Researcher: The target is VapC, a toxin–antitoxin ribonuclease, from the Terrabacteria group. The binder is a nanobody.

Target sequence: MKFLVDTSVLVDHLRGDARATKLLSELFRSDEVIGSVMSRTEIRAGMRAAEKRGTERLLNTLTWIPVDVEIADRAGELARRYRTSHPSLDTVDYVIAATVVVNEVAFYTRNVKHFPMIKGLRDAYSTSV

Starting nanobody: QVQLVESGGGSVQAGGSLRLSCAASGNIRKIKTMGWFRQAPGKEREGVAALYTDDGDTYYADSVKGRFTVSLDNAKNTVYLQMNSLKPEDTALYYCAAVDVPVDFGYLNAAQFVYWGQGTQVTVSA

Co-folded model of the target and the binder:
Amino acid sequence: MKFLVDTSVLVDHLRGDARATKLLSELFRSDEVIGSVMSRTEIRAGMRAAEKRGTERLLNTLTWIPVDVEIADRAGELARRYRTSHPSLDTVDYVIAATVVVNEVAFYTRNVKHFPMIKGLRDAYSTSV
Amino acid sequence: QVQLVESGGGSVQAGGSLRLSCAASGNIRKIKTMGWFRQAPGKEREGVAALYTDDGDTYYADSVKGRFTVSLDNAKNTVYLQMNSLKPEDTALYYCAAVDVPVDFGYLNAAQFVYWGQGTQVTVSA
């Protein structure tokens, strides 16, 4: 099973968070780790100068899912469904959610409140350990 | 599972050289970062040198830059630390470490490494 990780987990790892690194290490051992190109955009936009080497390496390690028509249409459907009840969600949230649903992947995020359309979602670092 | 085994530690006079080796075995194809940490008595572990396994790009702590060289022999799955111009302050237990994801060298910390060797002692006398 493929694992989609979003911006929140990847940035935590890049900034030395051991919990994020432990999660990513476990996921990479199990199967393919993927991200939405929207997260790639956010990571490059927020990259600090000192982070350039690590950021480039991490981006080259993941498989990046583009926003194709199927994902775009699904994101639009989700936005129509949730915009009234969750007005703070933005297009990036809907695109990431659509990517998870269309590709039927496991999803890891720190931003659980941004993804009401994904049932049973817990904080990426919540654990039974 | 990944196993790391260090060797090459010992005692040497200041100004001398040692070469540490770290043999990696097991399921090692996913390892993306390898490196060397050291711990002096009463101190926390600190990063010494590291490399990315894909192209061998390296990092060195300022205290060892120009004196130590980290390298990878892919055929033997072995990482080396060549330590030249050793000083008494280099005395420490030296650990090999590895992890399955690229880590940012600007934030290099021991907590981000998953696999560890047992350590090998380096003692440098004045």

Where does it sit?

Modeller: On a mostly helical, arginine-rich surface. Numbering each chain sequentially, the binder's CDR2 faces target R53 and R57, while CDR3 reaches target H13, L24, F28 and their neighbours. All structures and binding changes here are computational predictions, not measurements.

Researcher: What does Y52K/F105D do?

Modeller: Computed binding goes down sharply. Binder Y52 originally packs against target R57, and F105 against target R53. The variant has no reliable pose, but placing lysine beside arginine plausibly adds repulsion.

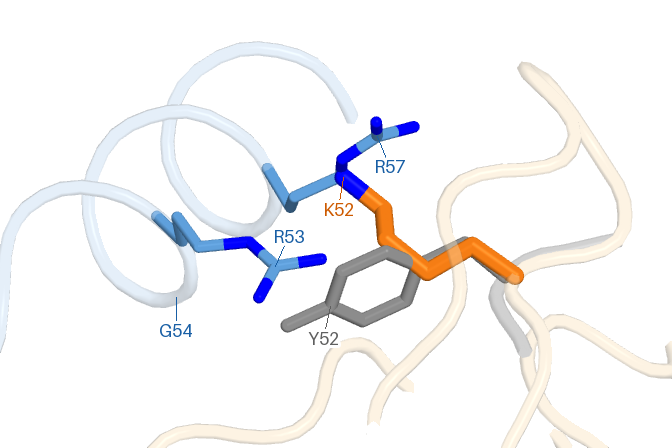
Y52K overlaid on the earlier pose near target R53, G54 and R57, with the old side chain gray, the new orange and the target blue. Here and below, any dashes link polar atoms that lie close in one sampled model; the text counts only contacts that most of the models share.

Researcher: And Y52R/D100G?

Modeller: Predicted binding is greatly reduced, again with an uncertain pose. Another positive charge may clash with target R57, while glycine removes D100's hydrogen bond to target S25 and salt bridge to R29. Either could matter.

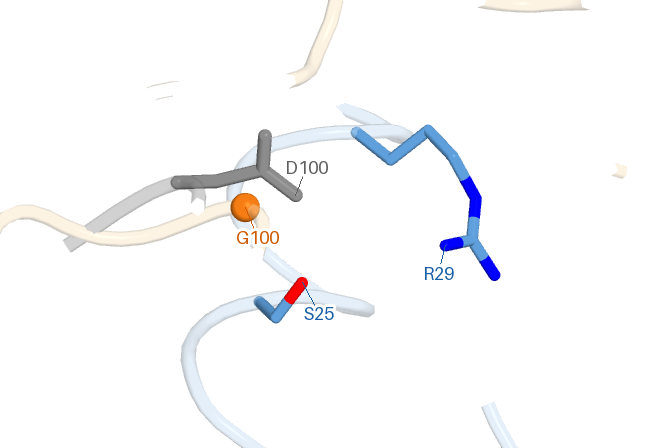
D100G with target S25 and R29.

Researcher: How about K32T/T58E?

Modeller: The pair is predicted to be deleterious. Binder position 32 loses its faint contact with target T61. T58's backbone hydrogen bond to target R53 disappears, and the glutamate only grazes that arginine despite its complementary charge.

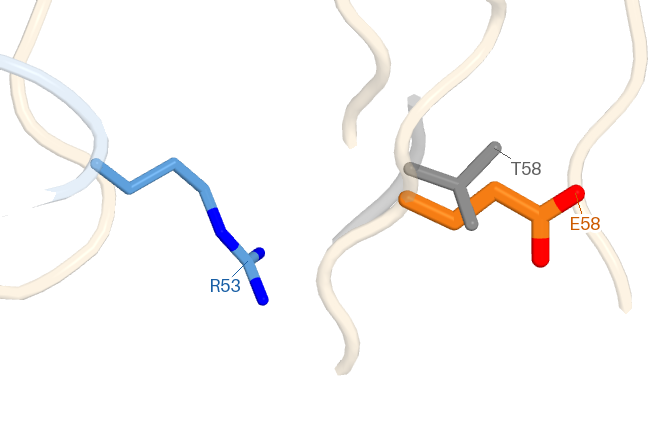
T58E with target R53.

Researcher: What happens with D57S/P102Y?

Modeller: Predicted binding is essentially unchanged, so the starting design remains the baseline. Serine replaces salt bridges to target R53 and R57 with hydrogen bonds. Tyrosine preserves proline's backbone bond to target H13 and its packing on R57 and T61, suggesting some latitude at both positions.

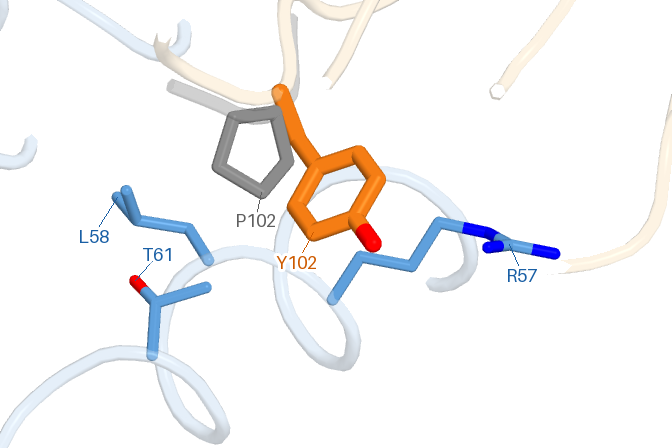
P102Y with target R57, L58 and T61.

Researcher: And D100W/D104N?

Modeller: This is predicted to be neutral and isn't kept. Tryptophan gives up the bonds to target S25 and R29 but lies against F28 and R29. Asparagine retains the hydrogen bond to target G54's backbone and, being a good donor, adds one to L14's. Gains and losses may cancel.

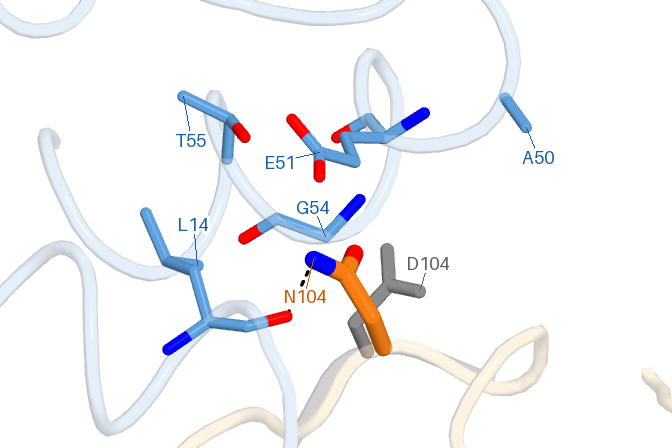
D104N with target L14, A50, E51, G54 and T55.

Researcher: What about V101E/N109H?

Modeller: It is predicted to be severely damaging, and no dependable pose emerges. In the baseline, V101 nestles against target H13, L24 and F28, a largely hydrophobic patch where a charge would probably be costly. N109's hydrogen bond to target G16's backbone is also at risk.

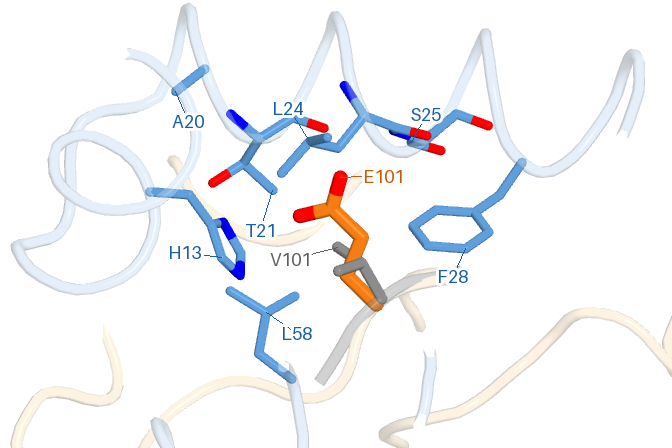
V101E overlaid on the earlier pose near target H13, A20, T21, L24, S25, F28 and L58.

Researcher: How does D104E/G106L fare?

Modeller: Computed binding goes up, making this the new baseline. Glutamate keeps the bond to target G54 and packs against L14. Leucine reaches target A50, where glycine had no lasting contact, and binder Y107 gains a hydrogen bond to target E51. The extra nonpolar contact may help, though neither mutation is tested alone.

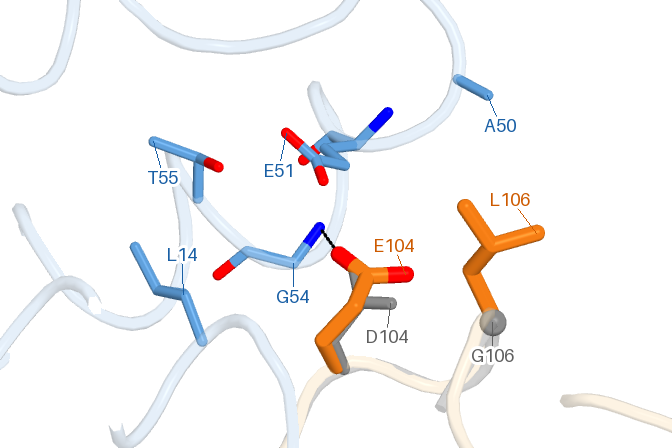
D104E/G106L with target L14, A50, E51, G54 and T55.

Researcher: And Y52A/Y107W?

Modeller: Predicted binding is drastically reduced, with no trustworthy pose. Alanine removes the ring lying against target R57. Tryptophan lacks the hydroxyl of Y107, which hydrogen-bonds to target R48 and E51 and packs on R15. This round can't separate those effects.

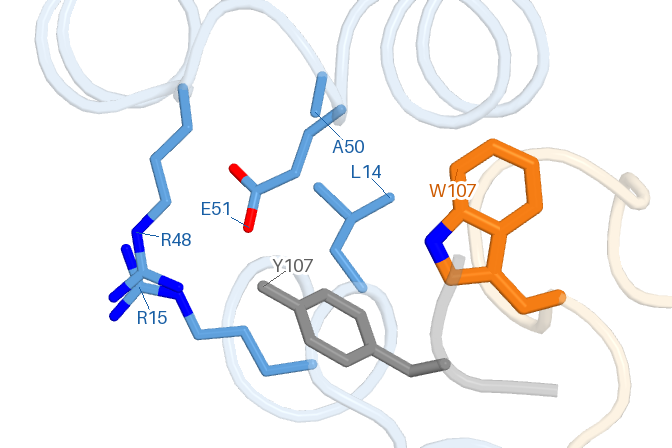
Y107W overlaid on the earlier pose near target L14, R15, R48, A50 and E51.

Researcher: What does V99Y/Y107F do?

Modeller: Computed binding goes down steeply, and the pose is unresolved. V99 only brushes target T21 and S25, but tyrosine might crowd that space. Phenylalanine keeps a ring at 107 yet cannot make the side-chain bonds to target R48 and E51.

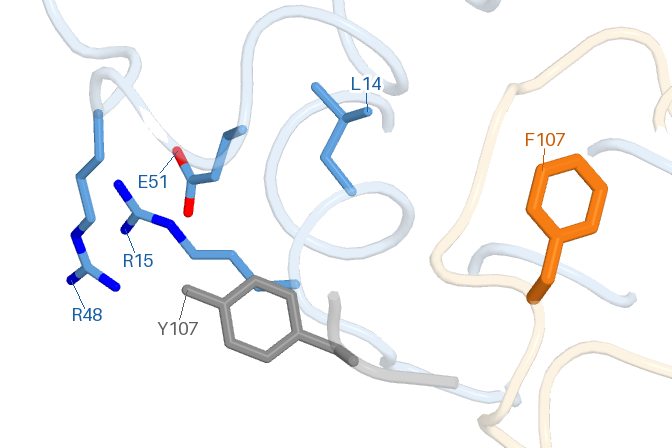
Y107F overlaid on the earlier pose near target L14, R15, R48 and E51.

Researcher: How about Y107N/N109H?

Modeller: These mutations are predicted to be damaging. The shorter asparagine makes no steady contact where tyrosine engaged target R15, R48 and E51. Histidine merely skims target G16, losing the hydrogen bond, and binder E104 lets go of target G54.

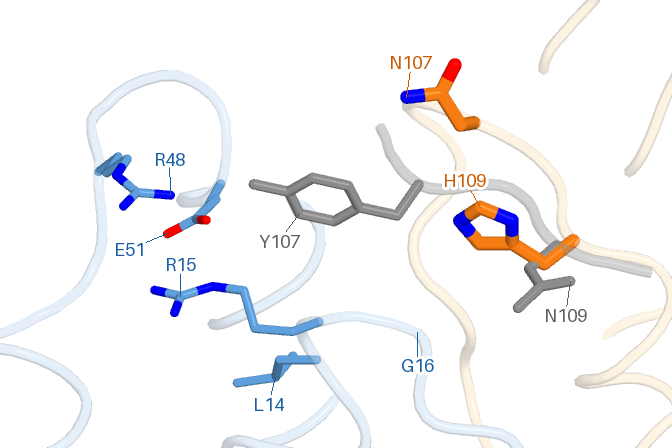
Y107N/N109H with target L14, R15, G16, R48 and E51.

Researcher: And K30S/Y107W?

Modeller: The pair is predicted to be tolerated, and the baseline stays. Serine bonds to target R29 in place of lysine's bond to F28's backbone. Tryptophan still packs on target R15, without bonding to R48 or E51. Those bonds thus seem dispensable here, which points toward Y52A as the likelier problem in Y52A/Y107W.

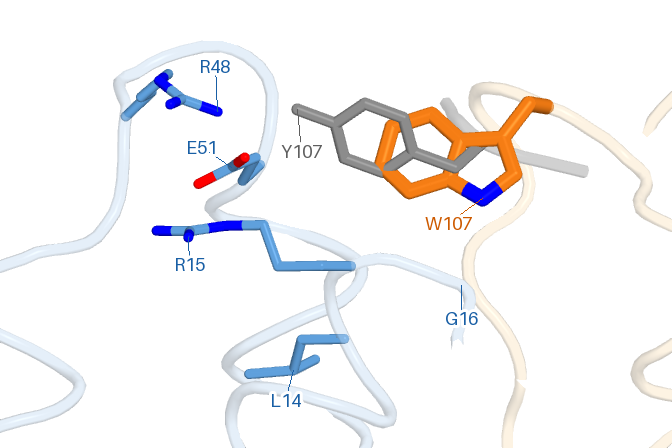
Y107W with target L14, R15, G16, R48 and E51.

Researcher: What happens with D100L/E104P?

Modeller: Predicted binding is improved, and both mutations carry forward. Leucine loses the salt bridge to target R29 but packs against S25 and R29, bonding to S25 through its backbone. Proline stays against target L14 without the G54 bond. Binder K30 gains contact with target R29, while Y107 loses R15 and R48. Better packing around R29 may outweigh the losses.

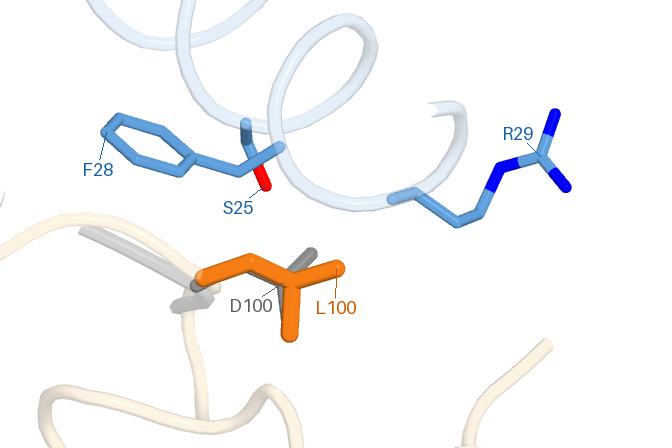
D100L with target S25, F28 and R29.

Researcher: And V103A/N109W?

Modeller: That is predicted to be strongly deleterious. Alanine no longer reaches target H13 as valine did, and tryptophan rests on target G16 without asparagine's hydrogen bond. Binder Q112 also loses its bond to H13, so this stretch of CDR3 may be fitting less snugly.

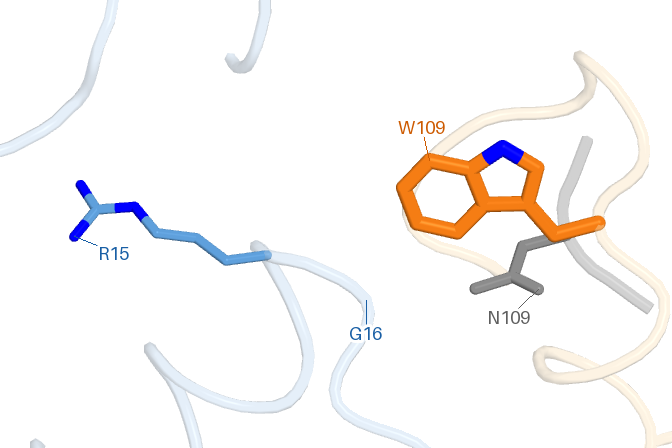
N109W with target R15 and G16.

Researcher: How does T58S/P104N fare?

Modeller: It is predicted to be advantageous and becomes the baseline. Serine restores the backbone bond to target R53, which threonine had lost. Asparagine donates a hydrogen bond to target L14's backbone, as proline cannot, and packs on L14 and G54. Binder Y107 again engages target R15, R48 and E51. The credit can't be divided.

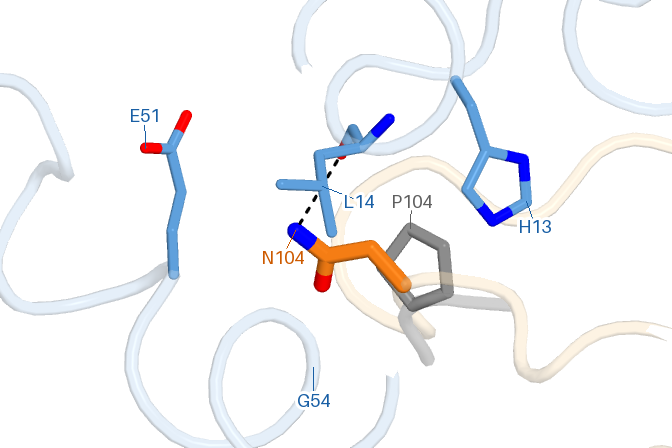
P104N with target H13, L14, E51 and G54.

Researcher: What about Y52D/Y107N?

Modeller: Computed binding goes down, so the baseline holds. Aspartate stays against target R57 and forms a salt bridge, but binder D54 loses its own. Asparagine only grazes target L14, abandoning tyrosine's contacts with R15, R48 and E51. The loss of either ring could be responsible.

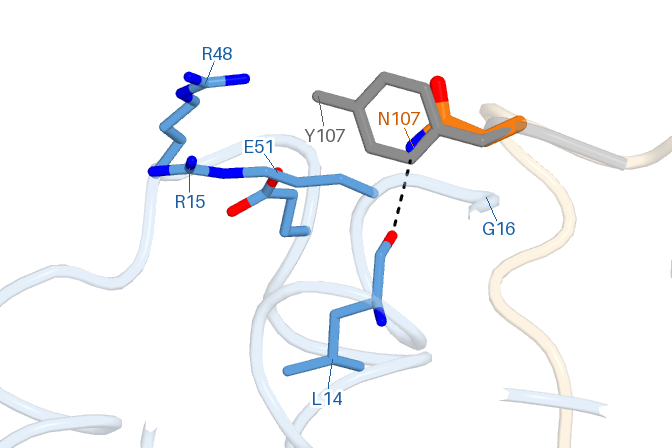
Y107N with target L14, R15, G16, R48 and E51.

Researcher: Which design is best overall?

Modeller: The one carrying T58S/D100L/D104N/G106L relative to the start. Its predicted binding is greatly improved, and its interface is modelled with confidence.

Final nanobody: QVQLVESGGGSVQAGGSLRLSCAASGNIRKIKTMGWFRQAPGKEREGVAALYTDDGDSYYADSVKGRFTVSLDNAKNTVYLQMNSLKPEDTALYYCAAVLVPVNFLYLNAAQFVYWGQGTQVTVSA

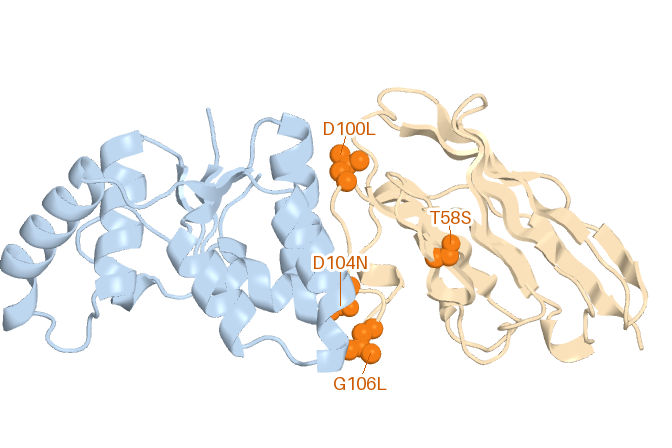
The final complex, with the target pale blue, the binder pale orange and side chains differing from the start as orange spheres.

Researcher: What does this target want from a binder?

Modeller: Every round pairs mutations, so single-position lessons are inferences. The predictions favor a CDR2 with Y52 against target R57, acidic or hydrogen-bonding partners for target R53 and R57 at binder positions 54, 55 and 57, and S58's backbone reaching R53.

In CDR3 they favor nonpolar side chains: L100 against target S25 and R29, V101 in the H13/L24/F28 patch, V103 on H13 and L106 on A50. Alongside these, N104 and N109 bond to the target's backbone, and a large aromatic at 107, tyrosine or possibly tryptophan, covers target R15.

They argue against positive charge or alanine at binder position 52, charge at 101, shrinking 103 or 107, and bulky rings at 99 or 109.